User: The target is the archaeal DNA/RNA-binding protein Alba: MSAQPSSIYIGKKPLLNYVLAAMINFNSGVDTVILKARGNMIGKAVDVARMVIERMLNTVKIEDIKIDSEFIEQEGGGKRRVSTIEITLKHELA

The starting nanobody, numbered sequentially along its chain, is: QVQLVESGGGLVQAGGSLRLSCAASGSGFSDKFMGWYRQAPGKQRELVAVIFRDGVPEYADSVEGRSTISSDNAKNTVYLQLSSLKPEDTAVYYCNAVVTFRGGPRFVYFYWGQGTQVTVSS

Folding the sequences together gives this model.
């Protein structure tokens, strides 16, 4: 594995912004982009992955999906478990 | 190469409507989507609306419910109907196309039009 993958953290910006960020990374020569999200942004990460594959470049495949959890500190003290996802997109052209 | 030509801008009173057009020309390309961005004086260029090749649109929150994007794939043309216009919609509106080329590299390419001025008077 010689190429270093790029990570995109899914947040509150419009969905198309993340789709275009993935495309820009692929244009730069990166073969692998990892979409990272947690909590209520997980569904949006899935939407970004599907839009990249279905509407932008159908030579992109989902290589791996990692589902996990982490603890985050809440305001006022204490911890809350939040689900996480990492969706690995691979550009399989050439 | 792809060329994008916008038309339909102009001066309109608040509450009025305008229809913007963008025609794409070139050879050997396949659009992934076409759409519209706008830039008001002193502000960053922002997304307004896009339409994918299969006709599915996406809108920015700022214009949802007040705009309709549509396409005529036979003419490689997209339209943006703006209604209930506010002075805050005053901007240069830019057509954008994201395309691939047959036989070219695995990249997508971004093209922009020259822009068309929309001015909404109060």
């Amino acid at each position: 594995m010689s190429a270093q993958p790029s990570s995109i953290y899914i947040g509150k910006k419009p969905l198309l912004n993340y789709v275009l960020a993935a495309m820009i990374n692929f244009n730069s020569g990166v073969d692998t982009v990892i979409l990272k999200a947690r909590g209520n942004m997980i569904g949006k990460a899935v939407d970004v992955a599907r839009m990249v594959i279905e509407r932008m470049l159908n030579t992109v495949k989902i290589e791996d999906i990692k589902i996990d959890s982490e603890f985050i500190e809440q305001e006022g003290g204490g911890k809350r478990r939040v689900s996480t996802i990492e969706i690995t997109l691979k550009h399989e052209l050439a | 190469q792809v060329q994008l030509v916008e038309s339909g801008g102009g001066l309109v009173q608040a509450g009025g409507s305008l229809r913007l057009s963008c025609a794409a020309s070139g050879s050997g390309f396949s659009d992934k989507f076409m759409g519209w961005y706008r830039q008001a004086p002193g502000k960053q260029r922002e997304l307004v609306a896009v339409i994918f090749r299969d006709g599915v649109p996406e809108y920015a929150d700022s214009v949802e419910g007040r705009s309709t994007i549509s396409s005529d794939n036979a003419k490689n043309t997209v339209y943006l109907q703006l209604s209930s216009l506010k002075p805050e919609d005053t901007a240069v509106y830019y057509c954008n196309a994201v395309v691939t080329f047959r036989g070219g590299p695995r990249f997508v390419y971004f093209y922009w039009g020259q822009g068309t001025q929309v001015t909404v008077s109060s």

Model: All structures and binding effects here are computed with a model rather than measured.

User: One variant has tyrosine in place of Val56 (CDR2) and, in CDR3, serine in place of Gly103, tyrosine in place of Arg106 and isoleucine in place of Val108. On the target, Val56 touches Arg55, Arg106 touches Leu93, and Val108 meets Met23, Leu57 and Asn27; Gly103 has no steady partner. Good or bad for binding?

Model: Good, by prediction, so this becomes the working design. Tyr56 reaches Alba's Met51 as well as Arg55. Tyr106 lies against Leu57 and hydrogen-bonds to Met56's backbone. Ile108 keeps Met23 and a backbone hydrogen bond to Asn27, while Ser103 stays clear. The rings may cover more surface, but no single swap can be credited.

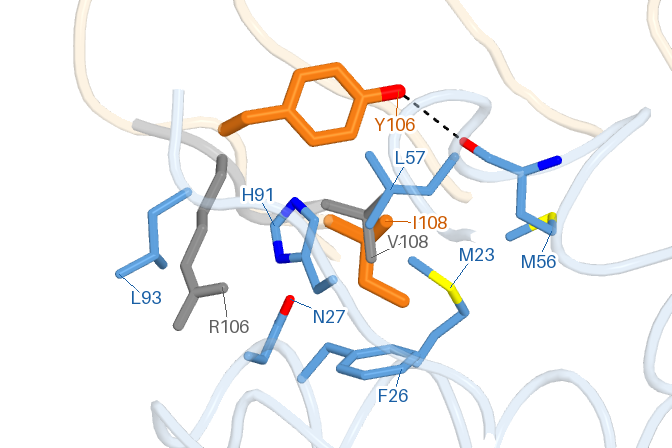
Tyrosine at 106 and isoleucine at 108 near Met23, Asn27, Met56 and Leu57, with old side chains gray, new ones orange and target residues blue. These views use one predicted model apiece and draw its polar contacts as dashes; only those that persist from model to model count as bonds in the text.

User: Phe52 in CDR2 rests on Alba's Met51 and Arg55. Does histidine in place of Phe52 leave binding unchanged?

Model: No, predicted binding falls sharply, and no reliable pose emerges. A smaller, more polar ring may cover this patch poorly.

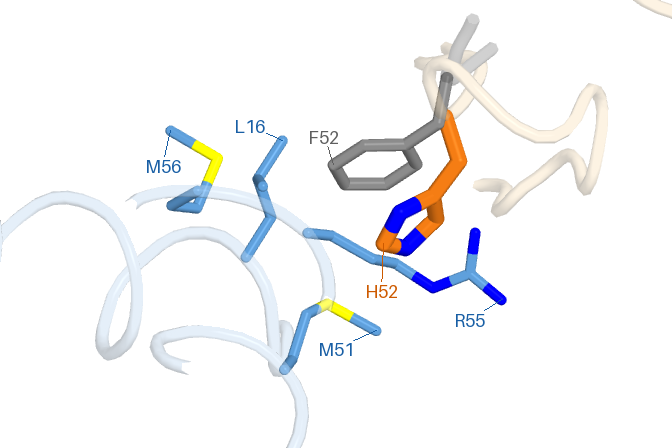
Histidine at 52, overlaid on the earlier pose, near Alba's Met51 and Arg55.

User: How does isoleucine in place of Phe110, a CDR3 residue against Alba's Leu20 and Ile24, change affinity?

Model: Probably leaves it unchanged, so Phe110 stays. Isoleucine only grazes Ile24, and the binder's Tyr56 loses Met51, but its Val98 now meets Leu20, perhaps compensating.

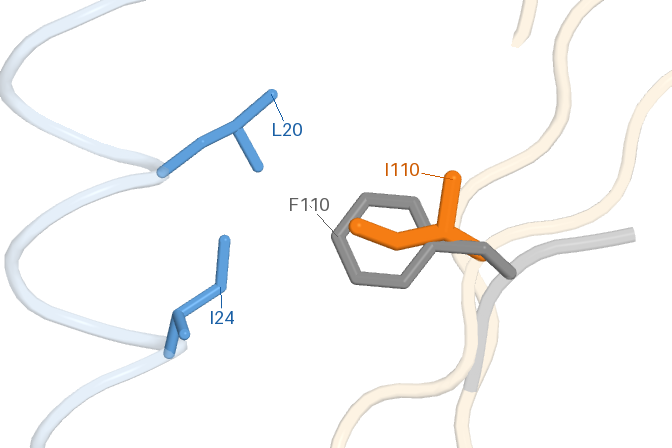
Isoleucine at 110 with Alba's Leu20 and Ile24.

User: Glu58 in CDR2 touches Alba's Leu15. Good or bad for binding: methionine in place of Glu58?

Model: Good, the model predicts, and it joins the working design. Met58 contacts both Leu15 and Met51, nonpolar neighbors that likely suit it better than a charged glutamate. The binder's Phe52 and Tyr56 give up Met51, and Tyr106 trades its hydrogen bond for contact with Alba's His91.

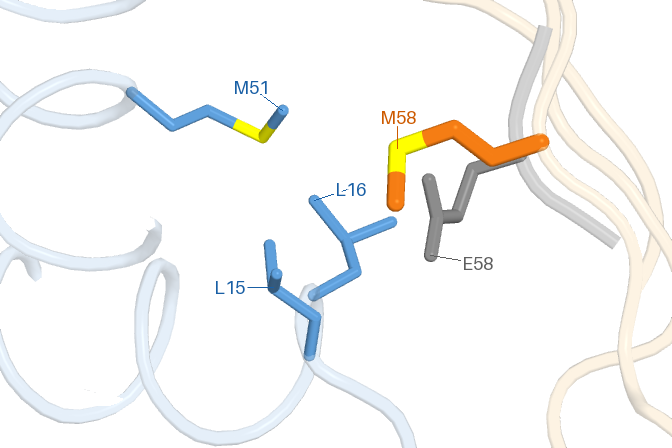
Methionine at 58 with Alba's Leu15, Leu16 and Met51.

User: Does tryptophan in place of Lys32, which leans on Alba's Met56 from CDR1, leave binding unchanged?

Model: No, computed binding goes down, and lysine stays. Trp32 touches Met23 as well as Met56, and the binder's Met58 gains Leu16. Those added contacts don't explain the loss; perhaps a slender, flexible chain fits better.

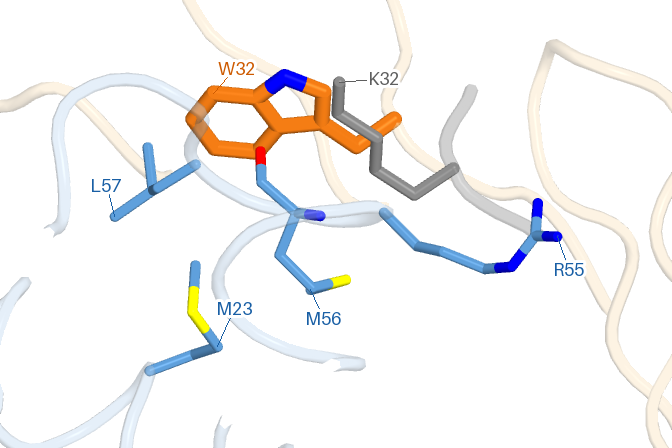
Tryptophan at 32 near Alba's Met23 and Met56.

User: Tyr106 now lies against Alba's Leu57, His91 and Leu93. How does asparagine in place of Tyr106 change affinity?

Model: Probably leaves it about the same, and tyrosine is kept. Asn106 merely brushes Leu57 and Thr59, suggesting the ring's contacts add little in this design.

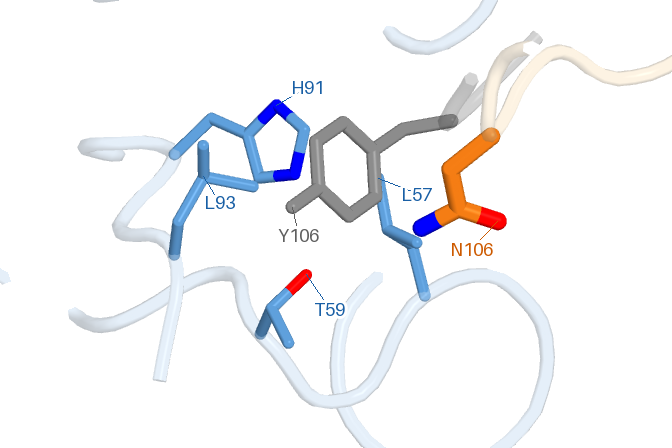
Asparagine at 106 near Alba's Leu57, Thr59, His91 and Leu93.

User: Take that asparagine in place of Tyr106 together with serine in place of Phe33, tyrosine in place of Val50 and leucine in place of Ile108. On Alba, Phe33 covers Leu16, Leu20 and Met56, Val50 touches Leu16, and Ile108 meets Met23 and Asn27. Good or bad for binding?

Model: Bad, as modelled, and none is kept. The pose shifts: Ser33 only skims Arg55 and Met56, Asn106 skims Asn27, and the binder's Lys32 loses Met56, which Phe52 picks up. Tyr50 and Leu108 retain their predecessors' partners. Losing Phe33's hydrophobic cover is a plausible cause, though it isn't isolated.

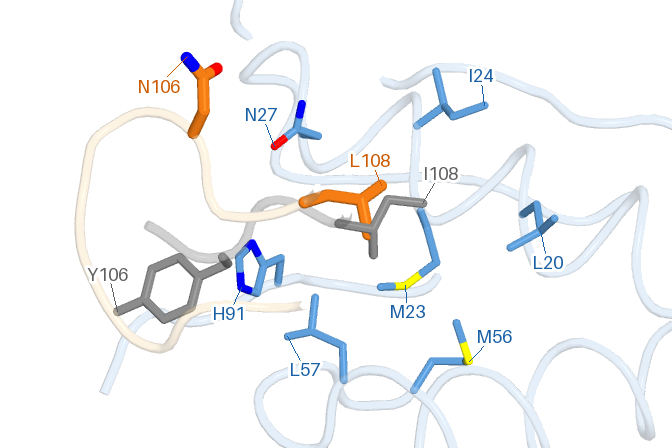
Leucine at 108 and asparagine at 106 near Alba's Met23 and Asn27.

User: Does isoleucine in place of Phe52, now resting on Alba's Arg55, leave binding unchanged?

Model: No, it is predicted to drop steeply, with no dependable pose. Being hydrophobic seems insufficient; a flat ring may lie along arginine better than a branched chain.

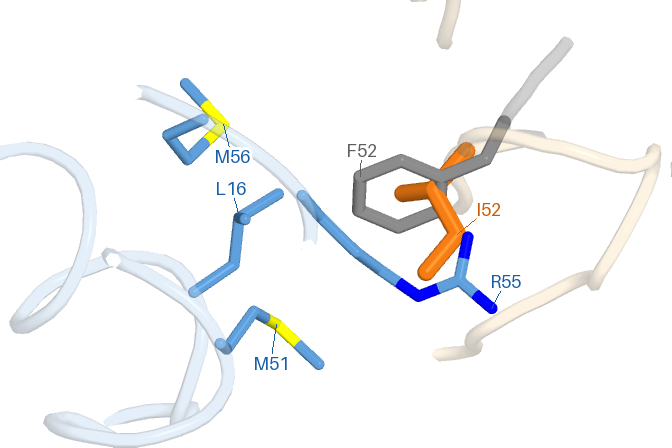
Isoleucine at 52, overlaid on the earlier pose, near Alba's Met51 and Arg55.

User: How does tyrosine in place of Phe107, which touches Alba's Asn27 from CDR3, change affinity?

Model: Probably leaves it unchanged, so phenylalanine remains. Tyr107 makes only glancing contact with Asn27, and its hydroxyl apparently finds no useful partner.

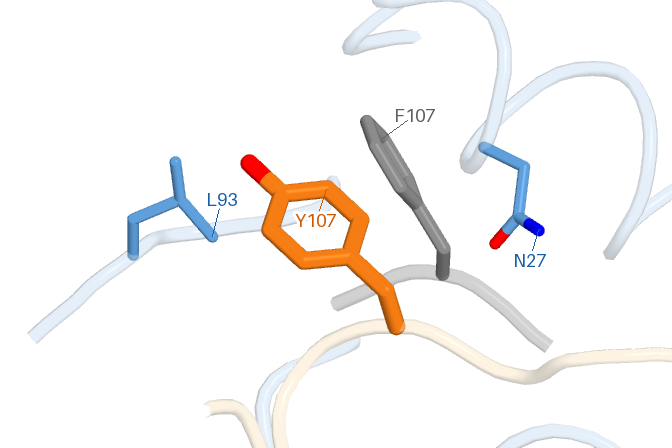
Tyrosine at 107 with Alba's Asn27 and Leu93.

User: Phe110 still sits against Alba's Leu20 and Ile24. Good or bad for binding: isoleucine in place of Phe110, with Met58 now in the binder?

Model: Good, with a large predicted gain, and it enters the working design. Ile110 again only grazes Ile24, and Tyr106 loses His91, but the binder's Phe107 gains Phe26, Leu57 and a backbone hydrogen bond to Asn27. A smaller residue may let CDR3 settle differently. This swap is neutral without Met58, so its effect depends on context, for reasons the contacts leave unclear.

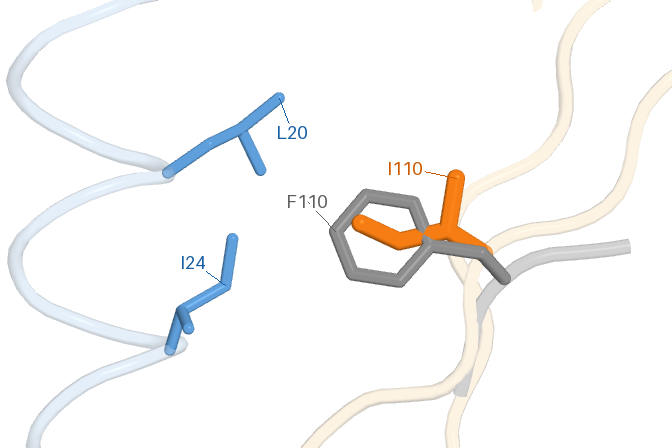
Isoleucine at 110 beside Alba's Leu20 and Ile24.

User: Consider arginine in place of Gly104, histidine in place of Tyr106, valine in place of Ile108 and glutamate in place of Ile110. Gly104 has no steady partner; on Alba, Tyr106 now touches Asn27, Ile108 meets Met23 and Asn27, and Ile110 grazes Ile24. Do these leave binding unchanged?

Model: No, modelled binding goes far down, and no trustworthy pose is found. Glutamate would put a charge beside hydrophobic residues, and losing glycine may constrain the loop, but this variant can't separate the causes.

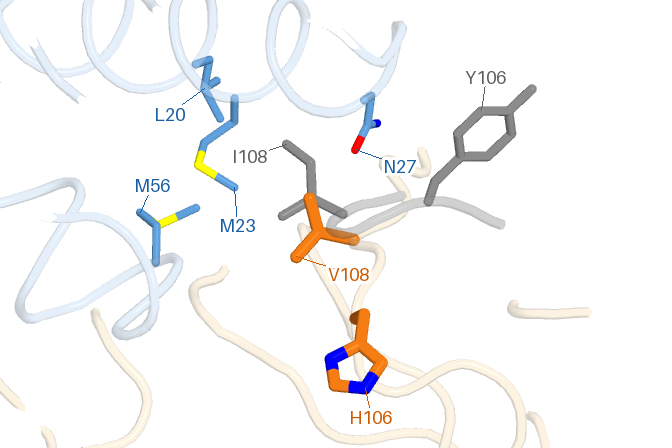
Valine at 108 and histidine at 106, overlaid on the earlier pose, near Alba's Met23 and Asn27.

User: How does methionine in place of Phe52, against Alba's Arg55, change affinity?

Model: Probably lowers it greatly, and the model can't place the binder with confidence. With histidine and isoleucine faring similarly, the site seems to need a sizable, flat, nonpolar ring.

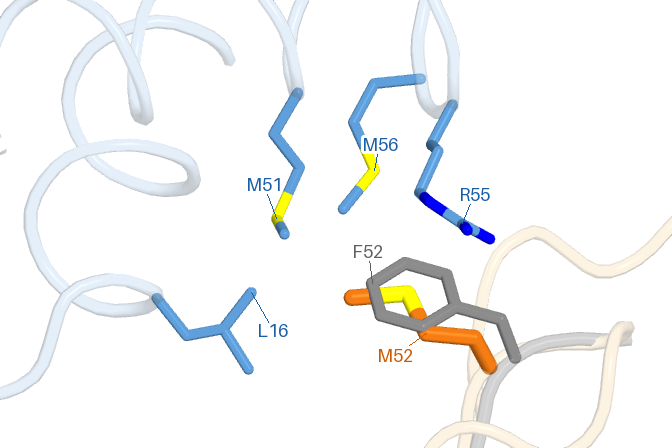
Methionine at 52 near Alba's Met51 and Arg55.

User: Phe101 in CDR3 has no lasting contact with Alba. Good or bad for binding: leucine in place of Phe101?

Model: Neither, by prediction, and it isn't adopted. Leu101 also stays off the target, which likely explains the tolerance.

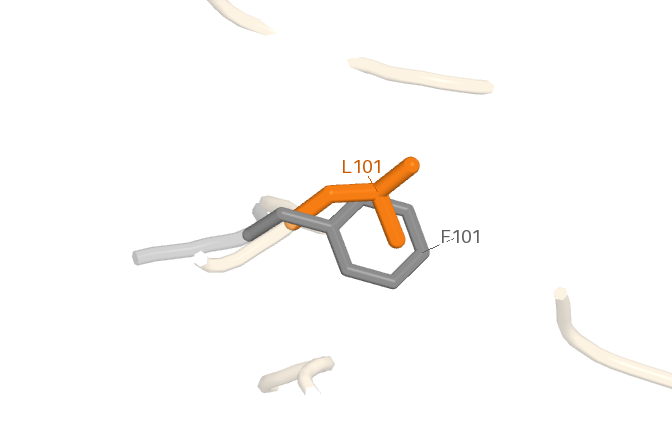
Leucine at 101, with no target residue close enough to draw.

User: Does histidine in place of Tyr106, which touches Alba's Asn27, leave binding unchanged when made alone?

Model: No, expected binding falls a long way, so tyrosine stays. His106 has no steady partner, and neighboring Phe107 loses Phe26, Leu57 and its hydrogen bond, though it touches Asn27. Position 106 may now support the arrangement that Ile110 brings, which could explain why asparagine is tolerated in the earlier design.

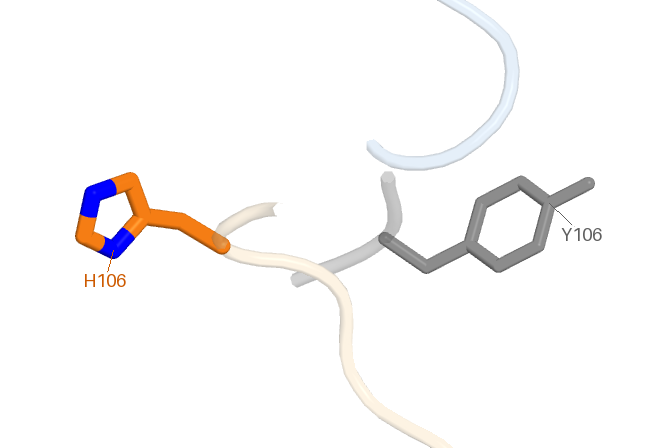
Histidine at 106, with the old binder overlaid on the new pose and no target residue close enough to draw.

User: Ile108 lies on Alba's Met23, and its backbone hydrogen-bonds to Asn27. How does asparagine in place of Ile108 change affinity?

Model: Probably lowers it severely, leaving no credible pose. Asparagine has the same backbone, so the likely problem is a polar amide against nonpolar Met23.

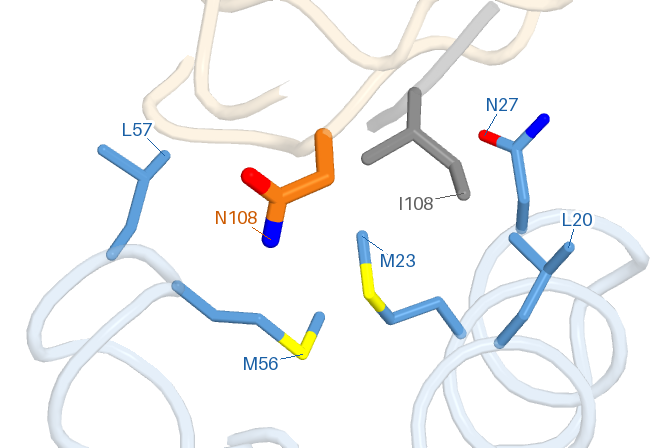
Asparagine at 108 near Alba's Leu20, Met23 and Asn27.

User: Good or bad for binding: phenylalanine in place of Tyr106, next to Alba's Asn27?

Model: Neither good nor bad in the prediction, so tyrosine remains. Phe106 keeps the Asn27 contact, suggesting the six-membered ring matters here and the hydroxyl doesn't.

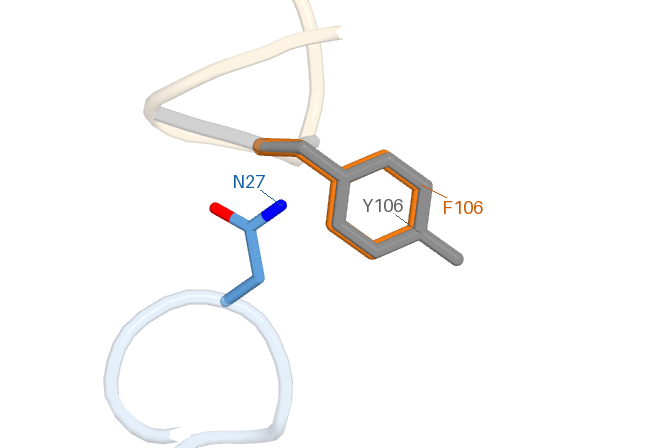
Phenylalanine at 106 with Alba's Asn27.

User: Which design comes out best, and what does Alba want from a binder?

Model: The working design carrying Tyr56, Met58, Ser103, Tyr106, Ile108 and Ile110 is predicted to bind far better than the start: QVQLVESGGGLVQAGGSLRLSCAASGSGFSDKFMGWYRQAPGKQRELVAVIFRDGYPMYADSVEGRSTISSDNAKNTVYLQLSSLKPEDTAVYYCNAVVTFRSGPYFIYIYWGQGTQVTVSS

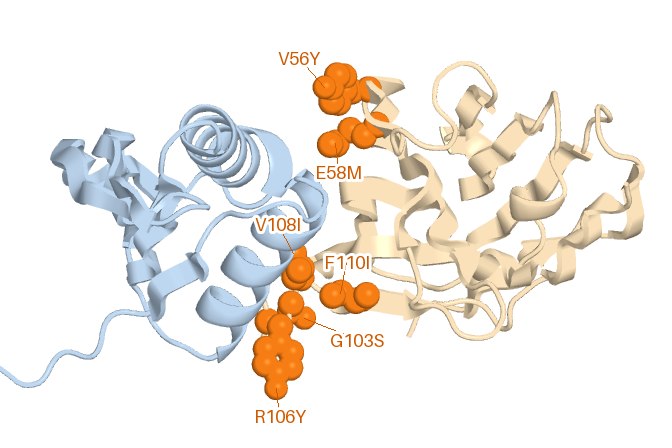
The final complex, with Alba pale blue, the binder pale orange and side chains that differ from the start as orange spheres.

The predictions favor nonpolar cover for Alba's helices: binder Phe33 over Leu16, Leu20 and Met56, Val50 on Leu16, and methionine at 58 against Leu15 and Met51. Around Alba's Arg55 they favor phenylalanine at 52, accompanied by Tyr56 and a salt bridge from Asp54, which is never varied.

In CDR3, they favor an aliphatic residue at 108 against Alba's Met23, tyrosine or phenylalanine at 106 and, with Met58 present, isoleucine at 110. That arrangement has the binder's Phe107 against Phe26, Leu57 and His91, with the backbones of 107 and 108 hydrogen-bonded to Asn27.

They argue against replacing Phe52, and against tryptophan at 32, histidine at 106 and asparagine at 108.